# Fitting an antibody Fv to a DUF5615 domain-containing protein

R114 sits in a loop of the target, a bacterial DUF5615 domain-containing protein, where both chains of the starting Fv reach it with aspartates. It begins a basic stretch that runs through K115, R117 and R119 to K122, flanked by helices offering hydrophobic residues such as I58 and L94.

Target: MNLRFLIDEDLPRSTAKMLAASGYGALDVRDIGLRGAKDREIFAYACQRNTVIVTADIGFASLGYLSFVSHAGIILLRLPAGISIKETNEILLLALRNLSGKEIANNIIVVDQRKIRIRRRKVR

Starting Fv: VH: EVQLVESGGGLVQPGGSLRLSCAASGYTFSTFGINWVRQAPGKGLEWVGWISLFFDSTTYAADFKRRFTFSLDTSKSTAYLQMNSLRAEDTAVYYCAKDDGDTDLDDDGGEVWGQGTLVTVSS VL: DIQMTQSPSSLSASVGDRVTITCSASQDISIFLNWYQQKPGKAPKVLIYFADSLESGVPSRFSGSGSGTDFTLTISSLQPEDFATYYCQQDLGEPLTFGQGTKVEIK

A model of the two together, with the target as the first chain:
């Protein structure tokens, strides 16, 4: 299963390029007319296209309807201010090598320099 | 079974140094971070910092950054806390704790803490 | 640094009581809030992560709620083994910080 990613505008443009070079499908929101879009608009687009959102925006973690809607997953990067573009991309790629599509789907994956954590969707 | 065992605590004079060990077993040491947390007698919990093999990174709380150093020996599955220039206010029980493993890579039994090792800094 | 303030600092309760402990963050921490239980002479034990996700093996009488700056730990029917000190801890930003603790004592 090839994972497909939608990269939020708070991440480097090179992030989508790095994922594409690594064999993933990847789009940047700035390249598909979603520049400045609200979190729910980005989420709706990703759901329709079964793509994983990659973002640094903690607002995605608190979206109340995540419990009720199937989605391909959200990867939230929690990295310190001042981190380099290179380090950001390396951390993301390293995390992806240690995750499966099953672990990502319907869940929020929180990645920082310390660990990978999975907030699992509560099943009704 | 996942276990963390701290050792190396004891009595030390102000200005002295001490090295704490956190020996880990029962999980893949290379996957998760090790946190150091301390608790002064009768007081609350204070995060000292963490070290991660997986992301090759460390962070220290500001008060410790110049005096404390984390390191790892992966061949021994052991994390170390080197404490220098110790002060009376560093008297505490020191815990190491591994973060919960949420990935399918390891079955690690959740967040695990050691039982702690007491450091007493006194003349 | 993100400051965490718990309320109350202590409380007395009887077995069977509903107990509520609150935790306030000095800034928006989204859902990045953990709850710990600590008994005398023991290491802390995580109860809840991501504000409302119950750790495996923790009894269902424990629950968490909140997001942003205000969070609540609830024990729906207090049991004898629940008399302990409870800490909230934010996991959004470094340094990781704990609340000052809430001691739950037998009445």
């Amino acid at each position: 299963m090839n994972l497909r990613f939608l990269i939020d505008e708070d991440l480097p443009r090179s992030t989508a390029k790095m994922l594409a070079a690594s064999g993933y499908g990847a789009l940047d929101v700035r390249d598909i007319g979603l520049r400045g879009a609200k979190d729910r608009e980005i989420f709706a687009y990703a759901c329709q296209r079964n793509t994983v959102i990659v973002t640094a925006d903690i607002g995605f973690a608190s979206l109340g309807y995540l419990s009720f809607v199937s989605h391909a997953g959200i990867i939230l990067l929690r990295l310190p201010a001042g981190i380099s573009i290179k380090e950001t991309n390396e951390i993301l790629l390293l995390a992806l090598r240690n995750l499966s599509g099953k672990e990502i789907a319907n869940n929020i994956i929180v990645v920082d320099q310390r660990k990978i954590r999975i907030r699992r969707r509560k099943v009704r | 079974e996942v276990q963390l065992v701290e050792s190396g605590g004891g009595l030390v004079q102000p200005g002295g140094s001490l090295r704490l060990s956190c020996a880990a077993s029962g999980y893949t040491f290379s996957t998760f971070g090790i946190n150091w947390v301390r608790q002064a007698p009768g007081k609350g919990l204070e995060w000292v910092g963490w070290i991660s093999l997986f992301f090759d990174s460390t962070t220290y709380a500001a008060d410790f950054k110049r005096r404390f150093t984390f390191s790892l020996d992966t061949s021994k599955s052991t994390a170390y806390l080197q404490m220098n220039s110790l002060r009376a206010e560093d008297t505490a029980v020191y815990y190491c704790a591994k973060d919960d493993g949420d990935t399918d890579l390891d079955d690690d039994g959740g967040e695990v803490w050691g039982q702690g090792t007491l450091v007493t800094v006194s003349s | 640094d993100i400051q965490m303030t718990q309320s109350p600092s202590s409380l007395s309760a009887s077995v069977g009581d509903r107990v509520t402990i609150t935790c306030s963050a000095s800034q928006d921490i989204s859902i990045f809030l953990n709850w710990y239980q600590q008994k005398p002479g023991k290491a802390p034990k995580v109860l809840i992560y991501f504000a409302d996700s119950l750790e495996s093996g923790v009894p269902s009488r424990f629950s968490g709620s909140g997001s942003g700056t205000d969070f609540t730990l609830t024990i729906s029917s207090l049991q004898p083994e629940d008399f302990a000190t409870y800490y909230c801890q934010q996991d959004l930003g470094e340094p990781l910080t704990f609340g000052q603790g809430t001691k739950v004592e037998i009445k």

All structures and binding effects here are computed, not measured. Antibody residues carry H: or L: for the heavy or light chain and are numbered sequentially along each; target residues have no prefix. The parent sequence is the best design so far.

## Trial 1: H:L105Y + L:S53E

H:L105 in CDR-H3 grazes N98, and L:S53 in CDR-L2 just reaches R119 and K122. In this variant, the binder's predicted hold on the target is stronger, and both mutations are carried forward. The tyrosine rests against N98, while the glutamate contacts both basic residues and forms a salt bridge with R119. Either fuller packing or the added charge pair could be responsible.

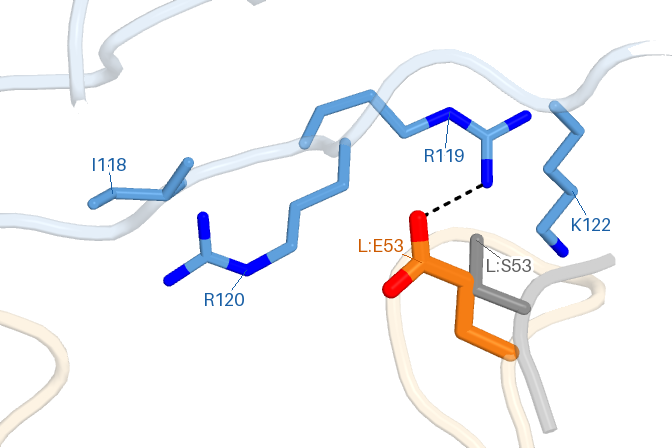
L:S53E beside R119 and K122, with the old side chain gray, the new one orange and target residues blue. The close-ups each come from a single predicted structure, whose polar contacts are dashed; the text counts only contacts that most of the models share.

## Trial 2: L:F50L + L:D91F

L:F50 in CDR-L2 lies across V110, R117, I118 and R119; L:D91 in CDR-L3 forms salt bridges with R114, K115 and R117. With these mutations, predicted binding comes out far weaker than for the parent sequence. No reliable structure emerges, but shrinking a broad contact and removing a central charge are both plausible costs.

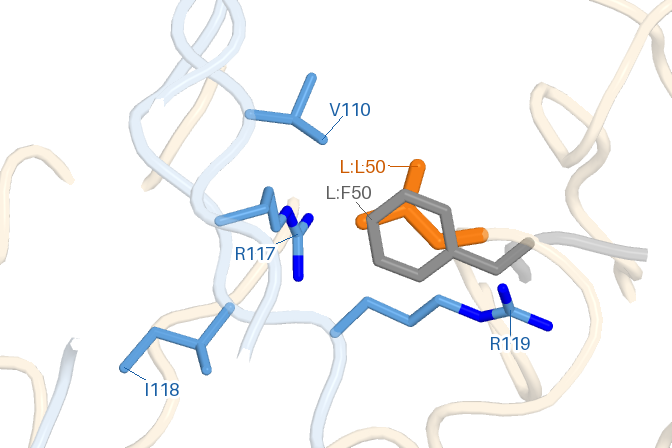
L:F50L with V110, R117, I118 and R119.

## Trial 3: H:S57E + L:F50S

H:S57 in CDR-H2 hydrogen-bonds to the Q113 backbone, and L:F50 covers the strand around I118. Against the target, this pair makes for a far worse predicted binder. The Fv cannot be placed with confidence. Serine probably cannot replace the ring's surface, and glutamate lacks a hydroxyl to donate the backbone bond.

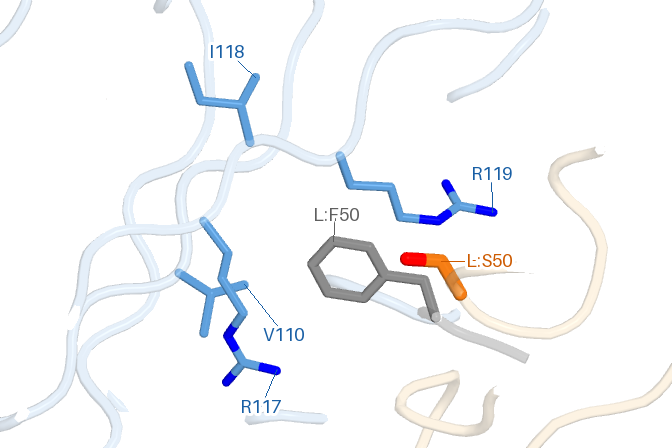
L:F50S beside V110 and R117 through R119.

## Trial 4: H:D104E

H:D104 in CDR-H3 contacts E103 and hydrogen-bonds to it through its own backbone, bringing two negative charges close. In the H:D104E variant, the modelled hold is essentially unchanged, so the parent sequence stays. Glutamate keeps both the bond and the like-charge pairing, which probably explains the tie.

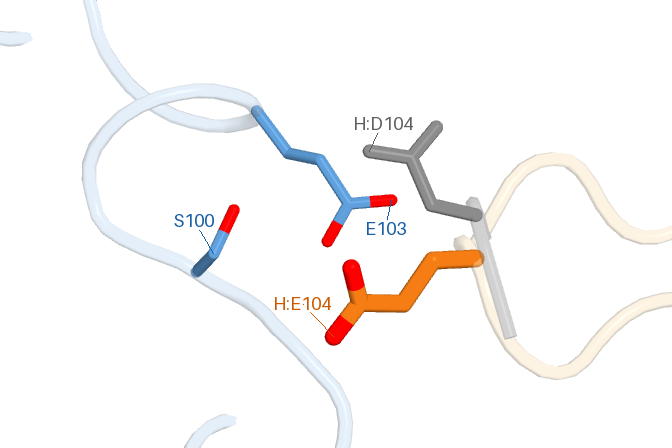
H:D104E near S100 and E103.

## Trial 5: H:W50D + H:F55M

In CDR-H2, H:W50 leans on Q113 and R114, while H:F55 spans I91, L94 and D112 through K115. With both replaced, computed binding is weaker than for the parent sequence. The aspartate pairs with K115, but methionine retains only L94. The Fv shifts, gaining CDR-H1 contacts and losing others, including the H:S57 hydrogen bond. A new salt bridge apparently cannot repay the lost aromatic packing.

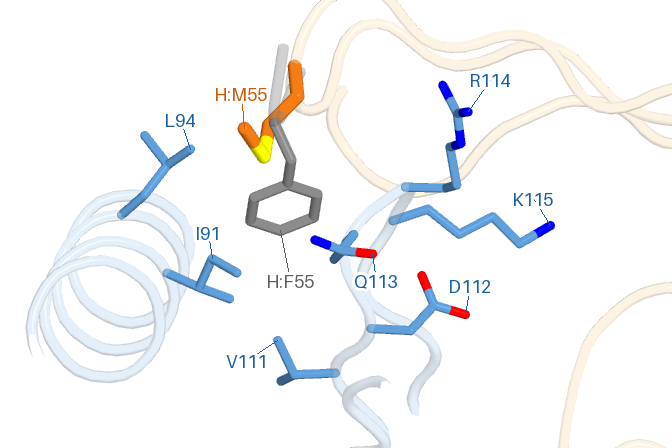
H:F55M with I91, L94 and the D112–K115 loop.

## Trial 6: H:Y105F

This mutation removes the hydroxyl from the tyrosine lying against N98. It makes for a predicted binder of about equal strength, and tyrosine stays. Phenylalanine only brushes N98, suggesting that neither the hydroxyl nor close packing here contributes much.

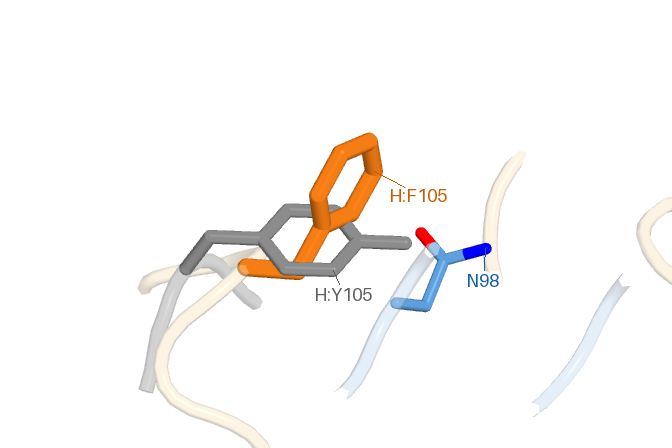
H:Y105F next to N98.

## Trial 7: H:D102N + L:E53D

H:D102 in CDR-H3 contacts I118 and hydrogen-bonds to its backbone; L:E53 pairs with R119 and touches K122. The variant's predicted hold is about the same, and neither mutation is kept. Asparagine makes only glancing contacts, but L:D53 forms salt bridges with both R119 and K122, and H:D104 gains a hydrogen bond to S100. Gains and losses may cancel.

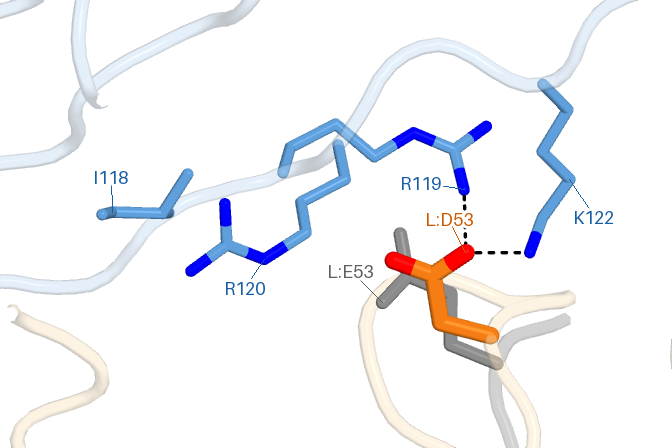
L:E53D near R119 and K122.

## Trial 8: H:S52Y

In the parent sequence, H:S52 of CDR-H2 lightly touches Q113 and R114. With H:S52Y, predicted binding comes out far weaker. Tyrosine presses against R114, but H:D99 loses its packing there, H:F54 leaves N98, and H:S57 loses its bond to Q113. The ring likely needs more room than this spot offers and displaces its neighbours.

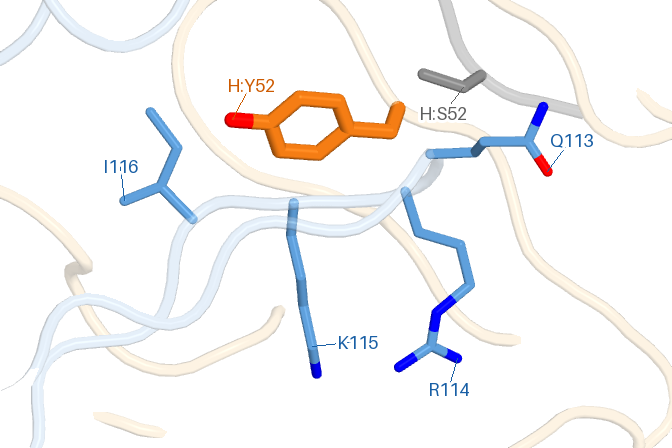
H:S52Y beside Q113 through I116.

## Trial 9: H:D99Q + L:E53P

H:D99 in CDR-H3 lies against R114 and K115, forming a salt bridge with R114, as L:E53 does with R119. These mutations make for a much worse binder in the prediction. Glutamine touches K115 and proline touches R119, but both bridges disappear, as does that between L:D52 and R119. Lost charge is a likely cause, and proline may also distort CDR-L2.

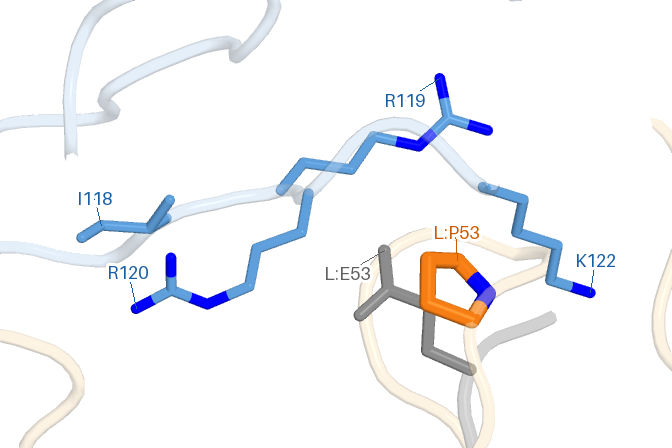
L:E53P with R119 and K122.

## Trial 10: H:D99E + L:D91L

Both aspartates pair with R114, and L:D91 also engages K115 and R117. In this variant, the computed hold is far weaker. There is no trustworthy arrangement to inspect. Leucine may leave the basic cluster short of a countercharge, or the longer glutamate may fit poorly.

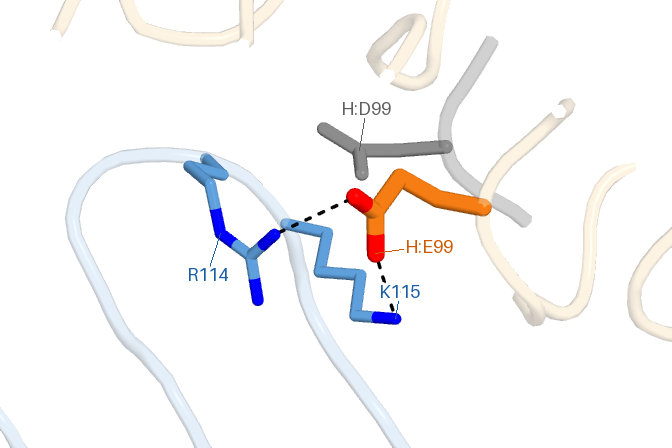
H:D99E near R114 and K115.

## Trial 11: H:G33T

H:G33 in CDR-H1 makes no consistent contact with the target. With H:G33T, predicted binding comes out stronger, and the mutation joins the parent sequence. Threonine nestles against R114 and hydrogen-bonds to its backbone. H:D99 gives up packing on R114, while H:D102 gains a main-chain bond with I116. A small polar side chain seems to fill space that glycine leaves unused.

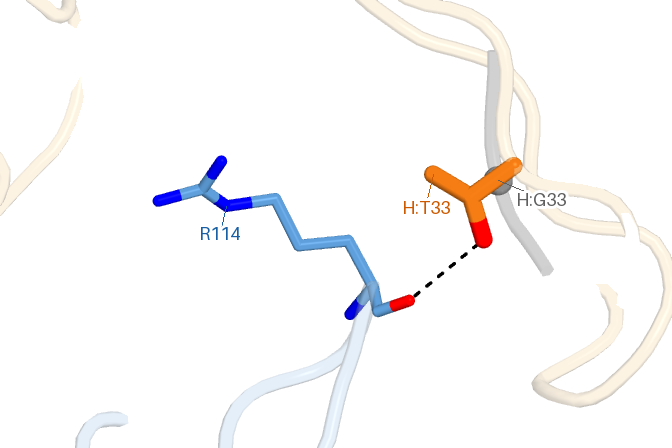
H:G33T beside R114.

## Trial 12: L:F32Y

L:F32 in CDR-L1 sits among A61, L76, V110 and R117. Adding a hydroxyl makes for a worse predicted binder. The ring keeps V110 but moves to I58 and R78, bonding to the I58 backbone. L:D91 loses its links to R117, although H:D99 and H:D102 pick up that arginine. This largely hydrophobic patch probably accommodates the hydroxyl poorly.

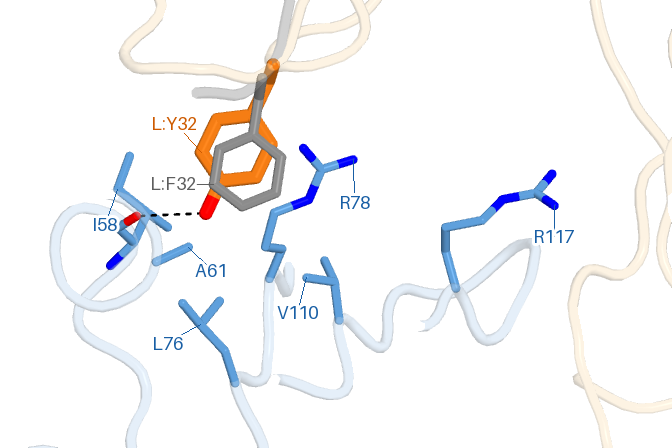
L:F32Y among I58, A61, L76, R78, V110 and R117.

## Trial 13: L:L96Q

L:L96 in CDR-L3 skims R114. In the L:L96Q variant, the expected hold is about the same, so leucine stays. Glutamine is equally peripheral, and changes elsewhere may offset each other: H:S52 gains a hydrogen bond to the R114 backbone as L:D91 loses one to R117.

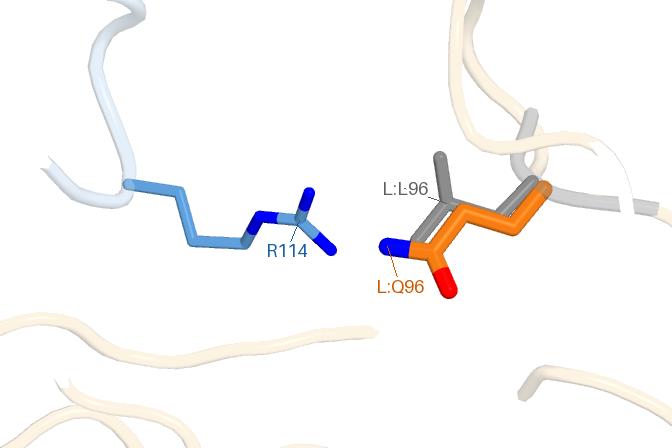
L:L96Q near R114.

## Trial 14: H:D104Y

H:D104 still holds E103 through a backbone hydrogen bond despite their like charges. With H:D104Y, modelled binding is about equal to that of the parent sequence, which is retained. Tyrosine scarcely reaches N98 and E103, so relief from repulsion may be balanced by the lost bond.

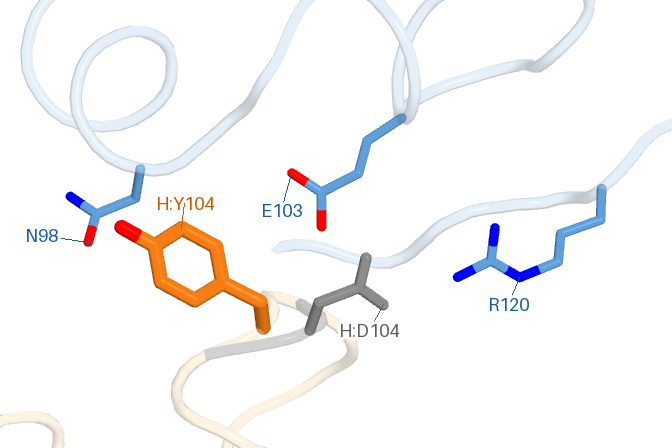
H:D104Y with N98, E103 and R120.

## Trial 15: L:S30A + L:P95T

L:S30 in CDR-L1 rests on I58, while L:P95 in CDR-L3 has no stable target contact. The pair makes for a far better predicted binder, and both mutations are kept. Alanine still meets I58, and threonine stays off the target. Elsewhere, H:S57, H:D99 and H:T103 gain packing against Q113, R114 and L99 respectively, while L:F32 loses R117 and L:F50 loses V110. These contacts do not readily explain so large a gain; replacing proline might let CDR-L3 settle differently, but neither mutation is tested alone.

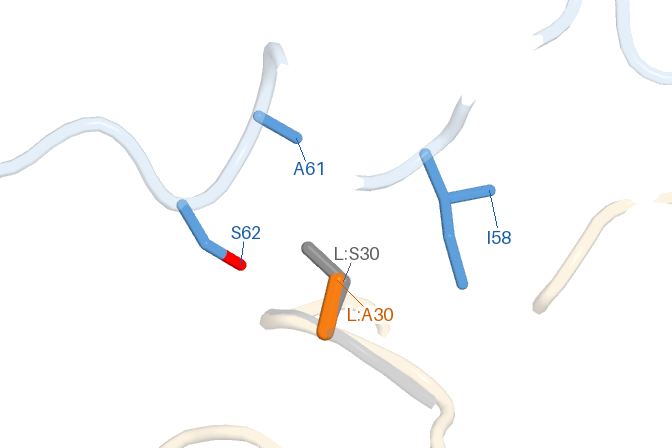
L:S30A beside I58, A61 and S62.

## The resulting design

The best design combines H:G33T + H:L105Y + L:S30A + L:S53E + L:P95T. It is predicted to bind far better than the starting Fv, with a confidently modelled interface.

Final Fv: VH: EVQLVESGGGLVQPGGSLRLSCAASGYTFSTFTINWVRQAPGKGLEWVGWISLFFDSTTYAADFKRRFTFSLDTSKSTAYLQMNSLRAEDTAVYYCAKDDGDTDYDDDGGEVWGQGTLVTVSS VL: DIQMTQSPSSLSASVGDRVTITCSASQDIAIFLNWYQQKPGKAPKVLIYFADELESGVPSRFSGSGSGTDFTLTISSLQPEDFATYYCQQDLGETLTFGQGTKVEIK

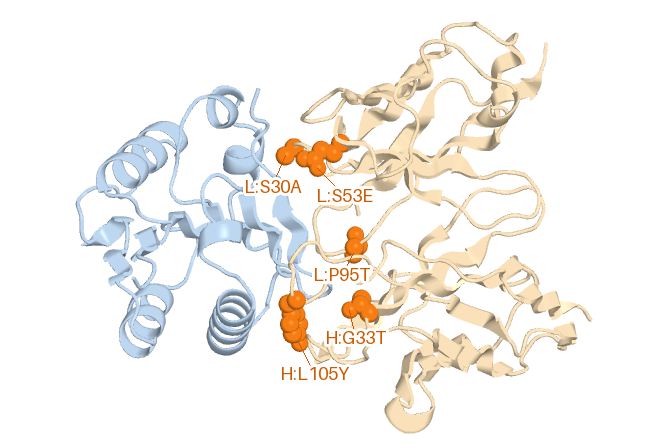
The final complex, with the target pale blue, the binder pale orange and side chains that differ from the start as orange spheres.

## What this target wants

The predictions favor acidic side chains along the basic stretch: H:D99 and L:D91 around R114, K115 and R117, and L:D52 and L:E53 toward R119 and K122. They also favor aromatic packing, with H:W50, H:F54 and H:F55 covering the R114 loop and adjoining helix, L:F50 on the strand, and phenylalanine rather than tyrosine at L:32. Much of this evidence comes from paired mutations, so individual contributions remain uncertain.

Beside R114, the preference is for small polar residues: threonine at H:33 to reach the backbone, and serine at H:52. Alanine at L:30 and threonine at L:95 are favored as a pair, while H:104, H:105 and L:96 tolerate some variation. The predictions argue against crowding H:52, neutralizing the central acids, or trading the interface's broad rings for smaller side chains.